# Changes to an antibody Fv against a Psychrobacter DUF2164 domain-containing protein

The starting design was an antibody Fv whose heavy chain (HC) and light chain (LC) sat across two helical stretches of the target, a DUF2164 domain-containing protein from Psychrobacter, and the loop between them.

Target sequence: MKHKKLLQLNSDEEEVLLNELRTYMSVELDIDIGNLPAQFLLDFMVDLIGPKIYDQAIKDAEPWLFDRFNGILEDMSVLKKD

Starting design: VH: QVQLQESGPGLVKPSETLSLTCTVSGFSSSFYEDHWVRQAPGKGLEWLGVISARGISAYNTPFTSRLTISVDTSKNQFSLKLSSVTAADTAVYYCARHDFFGNMHWGQGTLVTVSS VL: EIVLTQSPDFQSVTPKEKVTITCRASQSVRHYLHWYQQKPDQSPKLLIKHGTKLLSGIPSRFSGSGSGTDFTLTINSLEAEDAATYYCQQDLNFPDTFGQGTKLEIK

Numbering is sequential along each chain, and residues without an HC or LC label are the target's. The HC covered Leu36, Pro37 and Phe40, the LC met Glu15, Arg22 and Thr23, and both reached Asp32 in the loop. All structures and binding effects were model predictions, and experiments might show otherwise.

## Design 1

The changes were tryptophan in place of HC Glu33, leucine in place of HC Arg54 and tryptophan in place of LC Asp91. The original residues had, respectively, hydrogen-bonded to the Asn35 and Leu36 backbone, rested against Phe40 and formed a salt bridge with Arg22.

In the model, binding appeared far worse, and the starting design was retained. No reliable pose emerged, perhaps because bulky rings had replaced two polar anchors.

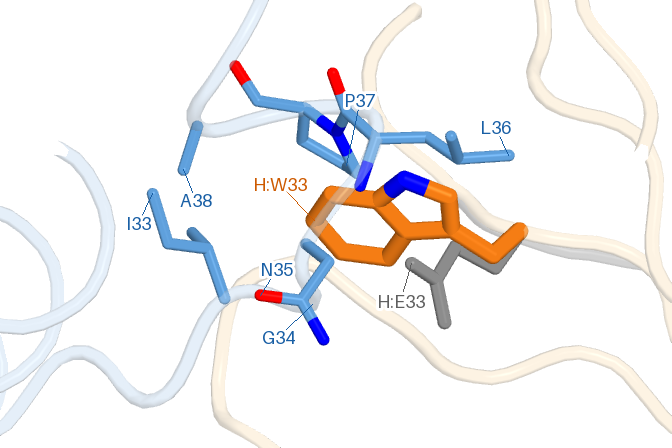
Tryptophan (orange) in place of HC Glu33 (gray), overlaid on the earlier pose beside target residues Ile33 to Ala38 (blue). The close-ups each come from a single predicted structure, whose polar contacts are dashed; the text counts only contacts that most of the models share.

## Design 2

This design had glutamate in place of LC Arg30, which had hydrogen-bonded to Thr23, and tyrosine in place of LC Leu92, whose backbone had bonded to Asn35.

Carrying both, the binder was about unchanged in predicted binding, and neither was kept. LC Tyr92 retained the backbone bond and lay against Asn19, possibly offsetting reduced contact with Thr23.

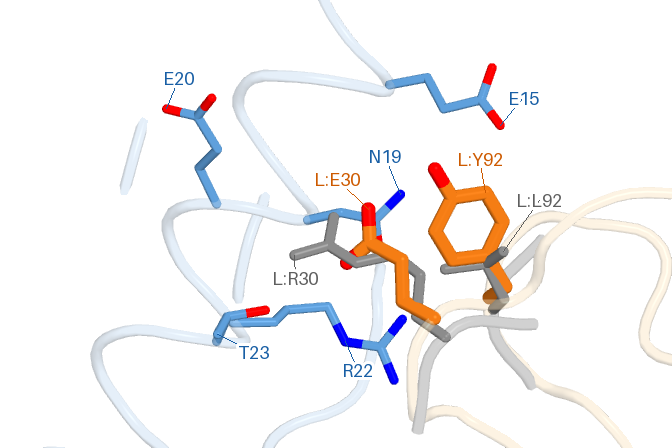
Tyrosine in place of LC Leu92 and glutamate in place of LC Arg30, with Asn19 and Thr23.

## Design 3

Tryptophan went in place of HC Arg54, glycine in place of LC Arg30 and arginine in place of LC Leu92. The old residues had contacted Phe40, Thr23 and Asn35, respectively.

The design was expected to bind about as well as the starting one, which stayed. HC Trp54 still met Phe40, and LC Arg92 formed a salt bridge with Glu15. Losing the Thr23 bond and other Phe40 contacts may have cancelled any gain.

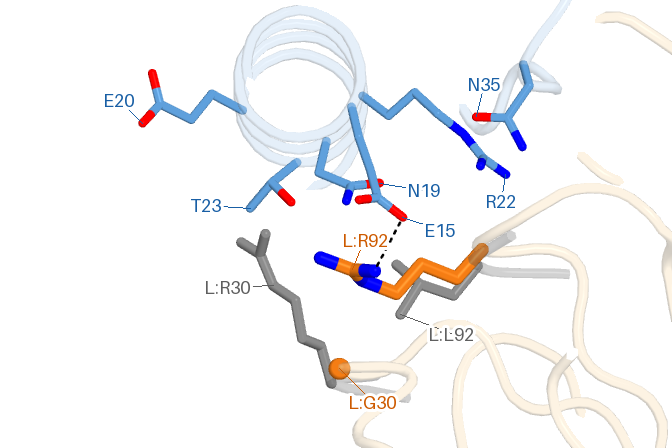
Arginine in place of LC Leu92 and glycine in place of LC Arg30, with Glu15, Asn19 and Thr23.

## Design 4

Glutamate in place of LC Arg30 and tyrosine in place of LC Leu92 returned, joined by threonine in place of LC Phe94, which had covered Asn35 and Leu36.

When these were introduced, predicted binding weakened, and they were dropped. The pose was uncertain, but only the threonine distinguished this from design 2, suggesting that it could not replace the aromatic ring's packing.

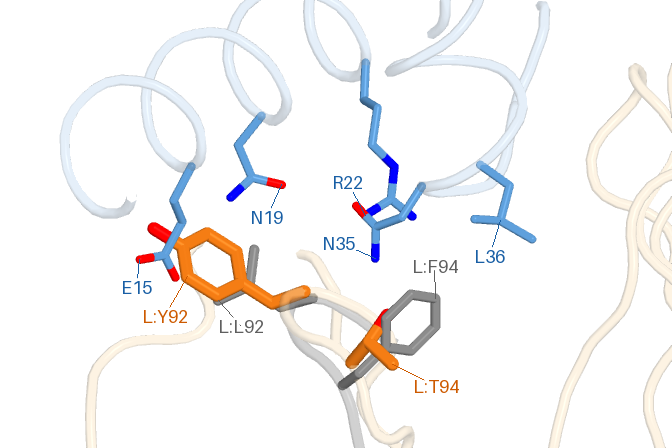
Tyrosine in place of LC Leu92 and threonine in place of LC Phe94, with Asn19, Asn35 and Leu36.

## Design 5

The single change was arginine in place of LC His50, a hydrogen-bond partner of Asp32.

Versus the starting design, this was predicted to be a similar binder and was not adopted. LC Arg50 paired with Asp32 and bonded to Ser26 while LC Lys53 lost both interactions, so one cation apparently just displaced another.

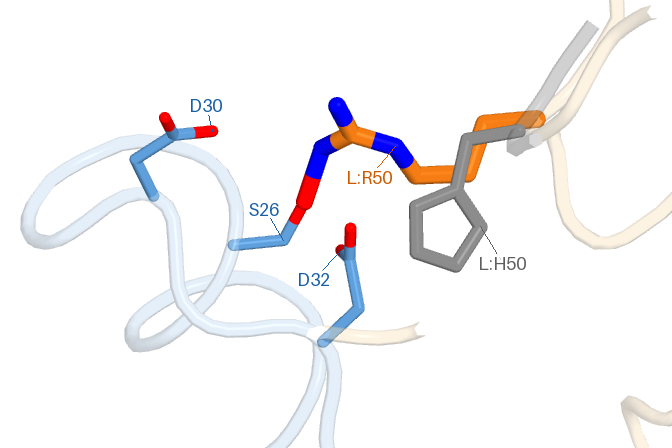
Arginine in place of LC His50, with Ser26, Asp30 and Asp32.

## Design 6

Lysine went in place of HC Glu33, the partner of the Asn35 and Leu36 backbone, and leucine in place of HC Gly102, which had grazed Asp32.

The model made this a far worse binder, with no dependable pose, and both changes were discarded. Backbone amides at the start of a helix generally favor a carboxylate, so lysine plausibly fitted poorly, although leucine may also have contributed.

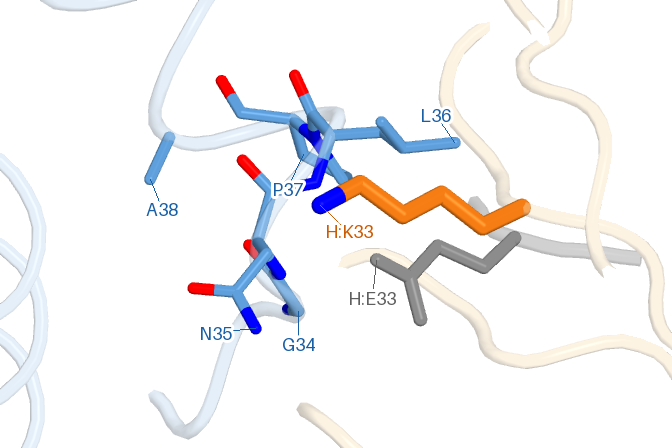
Lysine in place of HC Glu33, overlaid on the earlier pose beside Gly34 to Ala38.

## Design 7

This design had methionine in place of HC Glu33, beside Gly34 to Pro37, and phenylalanine in place of HC Arg54, beside Phe40.

With this pair, predicted binding was greatly impaired, and the starting design remained. The pose was unresolved. Since design 3 had tolerated an aromatic residue at HC position 54, the missing carboxylate was the likelier cause.

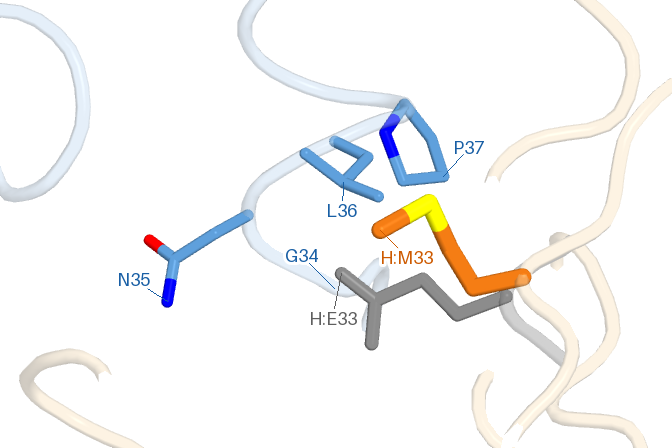
Methionine in place of HC Glu33, overlaid on the earlier pose beside Gly34 to Pro37.

## Design 8

Asparagine went in place of LC Lys53, which had bonded to Ser26 and formed salt bridges with Asp30 and Asp32.

This design was expected to bind more tightly and became the best design so far. LC Asn53 made no lasting contact, but LC His31 gained a bond to Ser26 and LC Arg30 one to the Asn19 backbone, while LC Tyr32 lost its bonds to Thr23. The benefit may have been indirect, as the contacts did not clearly explain it.

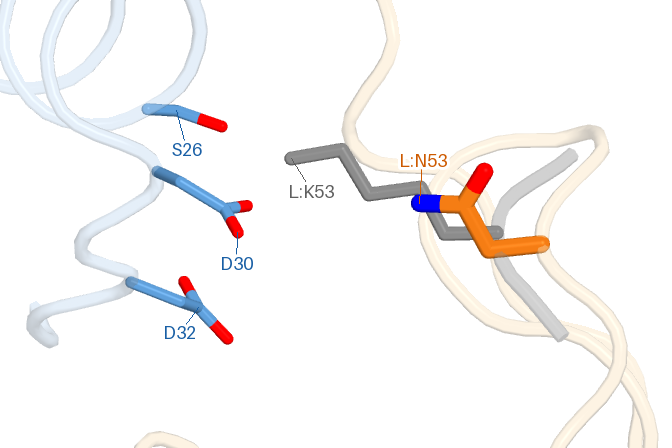
Asparagine in place of LC Lys53, with Ser26, Asp30 and Asp32.

## Design 9

Design 8 received glutamine in place of HC Phe100, by then only brushing Asp32, and phenylalanine in place of LC Tyr32, which had leaned on Arg22 and bonded to its backbone.

Once these were introduced, modelled binding improved, and both were kept. LC Phe32 lay against Arg22 and Thr23, while HC Gln100 and HC Gly102 each made backbone-to-backbone bonds with Asp32. Either the packing or the bonds could have helped.

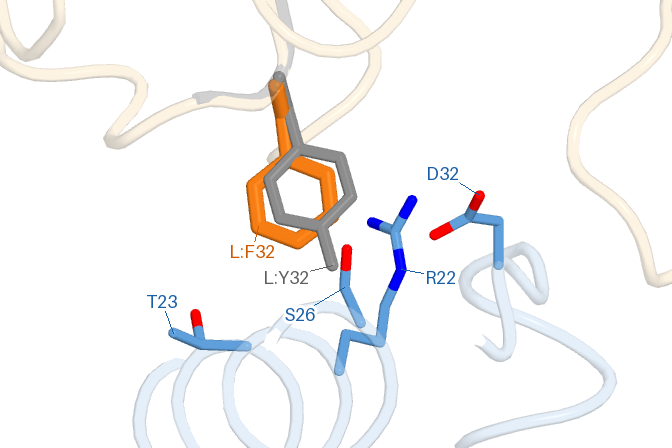
Phenylalanine in place of LC Tyr32, with Arg22, Thr23, Ser26 and Asp32.

## Design 10

The changes were isoleucine in place of HC Phe31, which had touched Pro37; aspartate in place of HC Ser52, which had touched Leu36 and Phe40; and isoleucine in place of HC Gln100, the backbone partner of Asp32.

Versus design 9, this was predicted to be the stronger binder, and all three were carried forward. HC Ile31 kept Pro37 and HC Asp52 kept Leu36. HC Ile100 preserved the backbone bond and added nonpolar contact with target Ile31, one possible source of the gain.

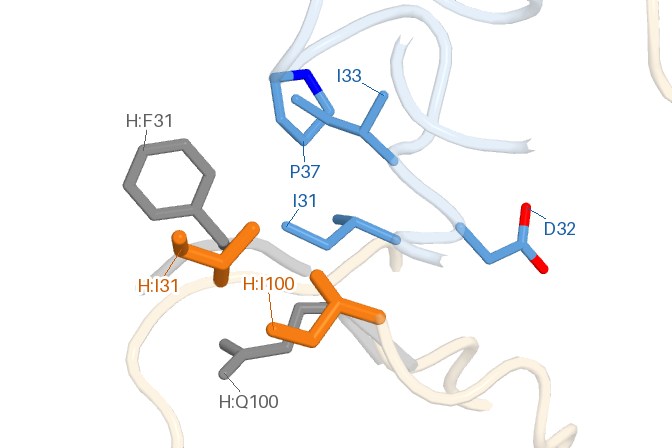
Isoleucine in place of both HC Gln100 and HC Phe31, with target Ile31, Asp32 and Pro37.

## Design 11

Arginine went in place of HC Tyr32 and serine in place of HC Ile56, which had lightly touched Pro37 and Leu36, respectively. Threonine went in place of LC Arg30, which had engaged Asn19, Glu20 and Thr23.

In the model, binding appeared worse, so design 10 stood. LC Thr30 scarcely reached Asn19, and losing the Glu20 salt bridge and Thr23 bond may have mattered. However, designs 2 and 3 had tolerated replacing this arginine, so the HC changes could also have been responsible.

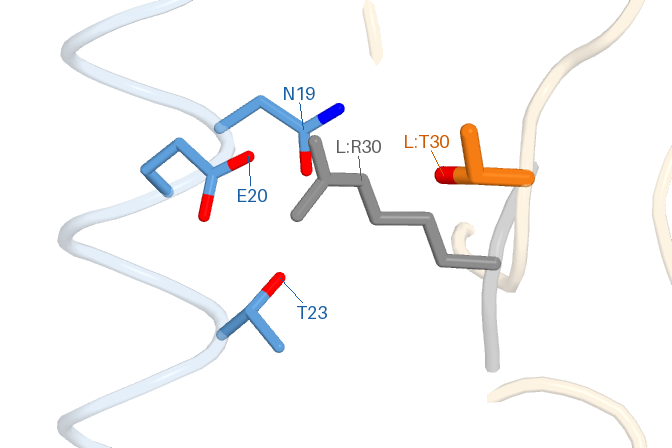
Threonine in place of LC Arg30, with Asn19, Glu20 and Thr23.

## Design 12

This design had glutamate in place of HC Asp52, aspartate in place of HC Ile56 and asparagine in place of HC Gly102. The first two positions had bordered Leu36, and the third Asp32.

Carrying these, the binder was impaired in computed binding, and none was kept. Both new carboxylates met Phe40, a nonpolar surface that probably suited them poorly, and HC Asn102 had no stable contact.

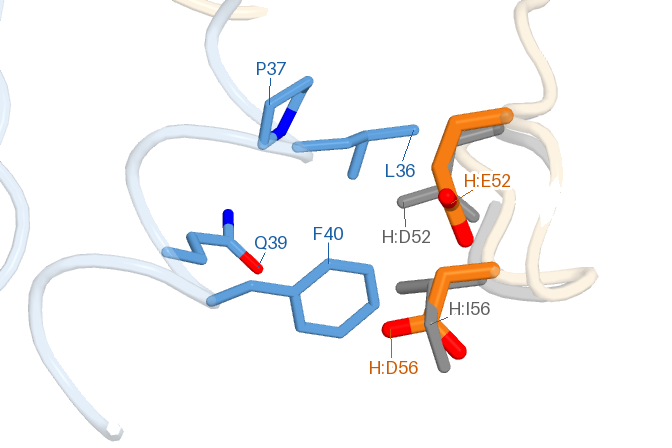
Glutamate in place of HC Asp52 and aspartate in place of HC Ile56, with Leu36 and Phe40.

## Design 13

Threonine went in place of HC Gly102, near Asp32, and valine in place of LC Leu92, which had rested on Asn19 and bonded through its backbone to Arg22 and Asn35.

The design was expected to bind less tightly than design 10 and was set aside. LC Val92 only skimmed those partners, and HC Ile100 lost its Asp32 bond. Both new residues branch near the backbone, which may have distorted their loops.

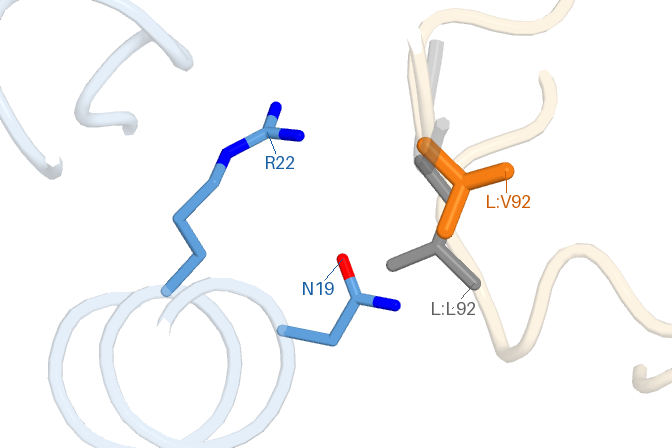
Valine in place of LC Leu92, with Asn19 and Arg22.

## Design 14

The changes were tyrosine in place of LC Leu92 and leucine in place of LC Asn93. Both old residues had contacted Asn19, the latter by a hydrogen bond.

With these introduced, predicted binding weakened greatly, and design 10 remained. LC Tyr92 bonded to Asn19 but no longer to Arg22, LC Leu93 touched only Glu15, and two Thr23 contacts disappeared. Design 2 had tolerated the tyrosine in another background, which tentatively implicated the loss of the polar asparagine.

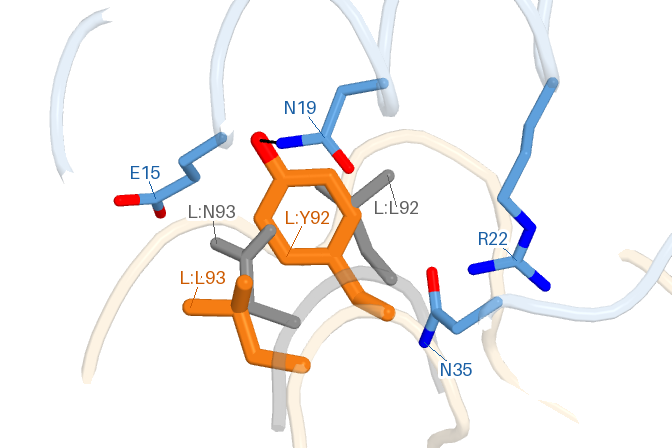
Tyrosine in place of LC Leu92 and leucine in place of LC Asn93, with Glu15, Asn19 and Arg22.

## Design 15

Alanine went in place of HC Ile56, marginally in contact with Leu36 and Gln39, and arginine in place of HC His98, which had hydrogen-bonded to Asp32.

Versus design 10, this was predicted to be the stronger binder, and both changes were kept. HC Arg98 formed a salt bridge with Asp32 and lay against Gly34, HC Ala56 met Phe40, and HC Ile31 and HC Ile100 reached Ile33. Together these probably outweighed the new arginine's closeness to Arg22.

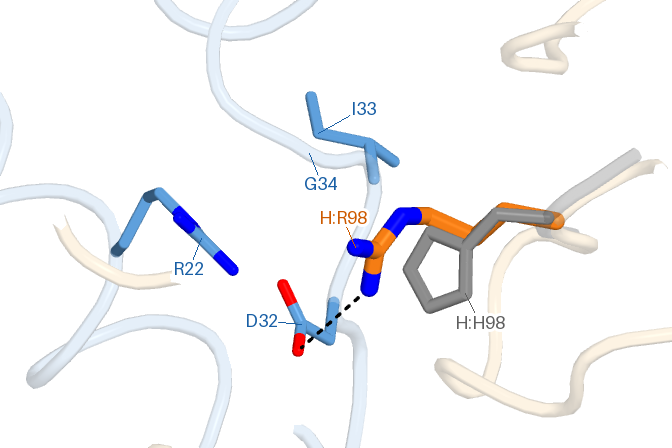
Arginine in place of HC His98, with Arg22, Asp32, Ile33 and Gly34.

## The final design and what the target favored

Design 15 was the best overall, with far better predicted binding than the start and a moderately confident interface. It carried HC Ile31, HC Asp52, HC Ala56, HC Arg98, HC Ile100, LC Phe32 and LC Asn53.

Final design: VH: QVQLQESGPGLVKPSETLSLTCTVSGFSSSIYEDHWVRQAPGKGLEWLGVIDARGASAYNTPFTSRLTISVDTSKNQFSLKLSSVTAADTAVYYCARRDIFGNMHWGQGTLVTVSS VL: EIVLTQSPDFQSVTPKEKVTITCRASQSVRHFLHWYQQKPDQSPKLLIKHGTNLLSGIPSRFSGSGSGTDFTLTINSLEAEDAATYYCQQDLNFPDTFGQGTKLEIK

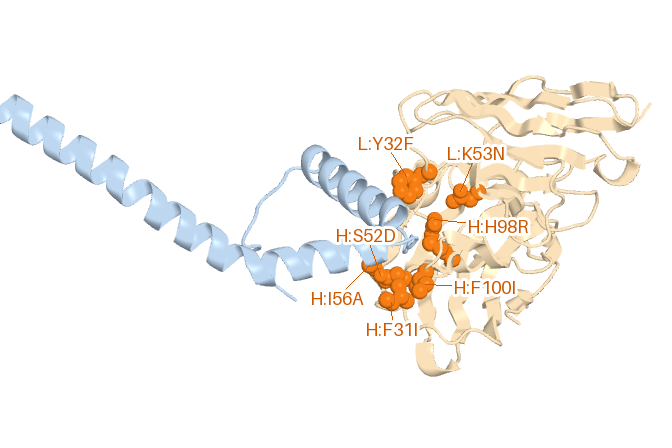
The final complex, with the target pale blue, the binder pale orange and the changed side chains as orange spheres.

The predictions favored a polar grip on the target's loop and the adjoining helix: HC Glu33 against the Asn35 and Leu36 backbone, and a cation at HC position 98 and backbone bonds from HC Ile100 and HC Gly102 at Asp32. Around this they favored nonpolar packing, with HC isoleucines on Ile33 and Pro37, LC Phe94 on Leu36 and LC Phe32 on Arg22 and Thr23. Along the other helix, the best design retained acidic LC Asp91 at Arg22, basic LC Arg30 at Glu20, and LC Leu92 and polar LC Asn93 at Asn19. Neutral asparagine was preferred to lysine at LC position 53, the only retained change tested alone.

Mostly on the evidence of combined changes, the predictions disfavored replacing HC Glu33, enlarging HC Gly102, shrinking LC Phe94, making LC Asn93 nonpolar and pressing carboxylates against Phe40.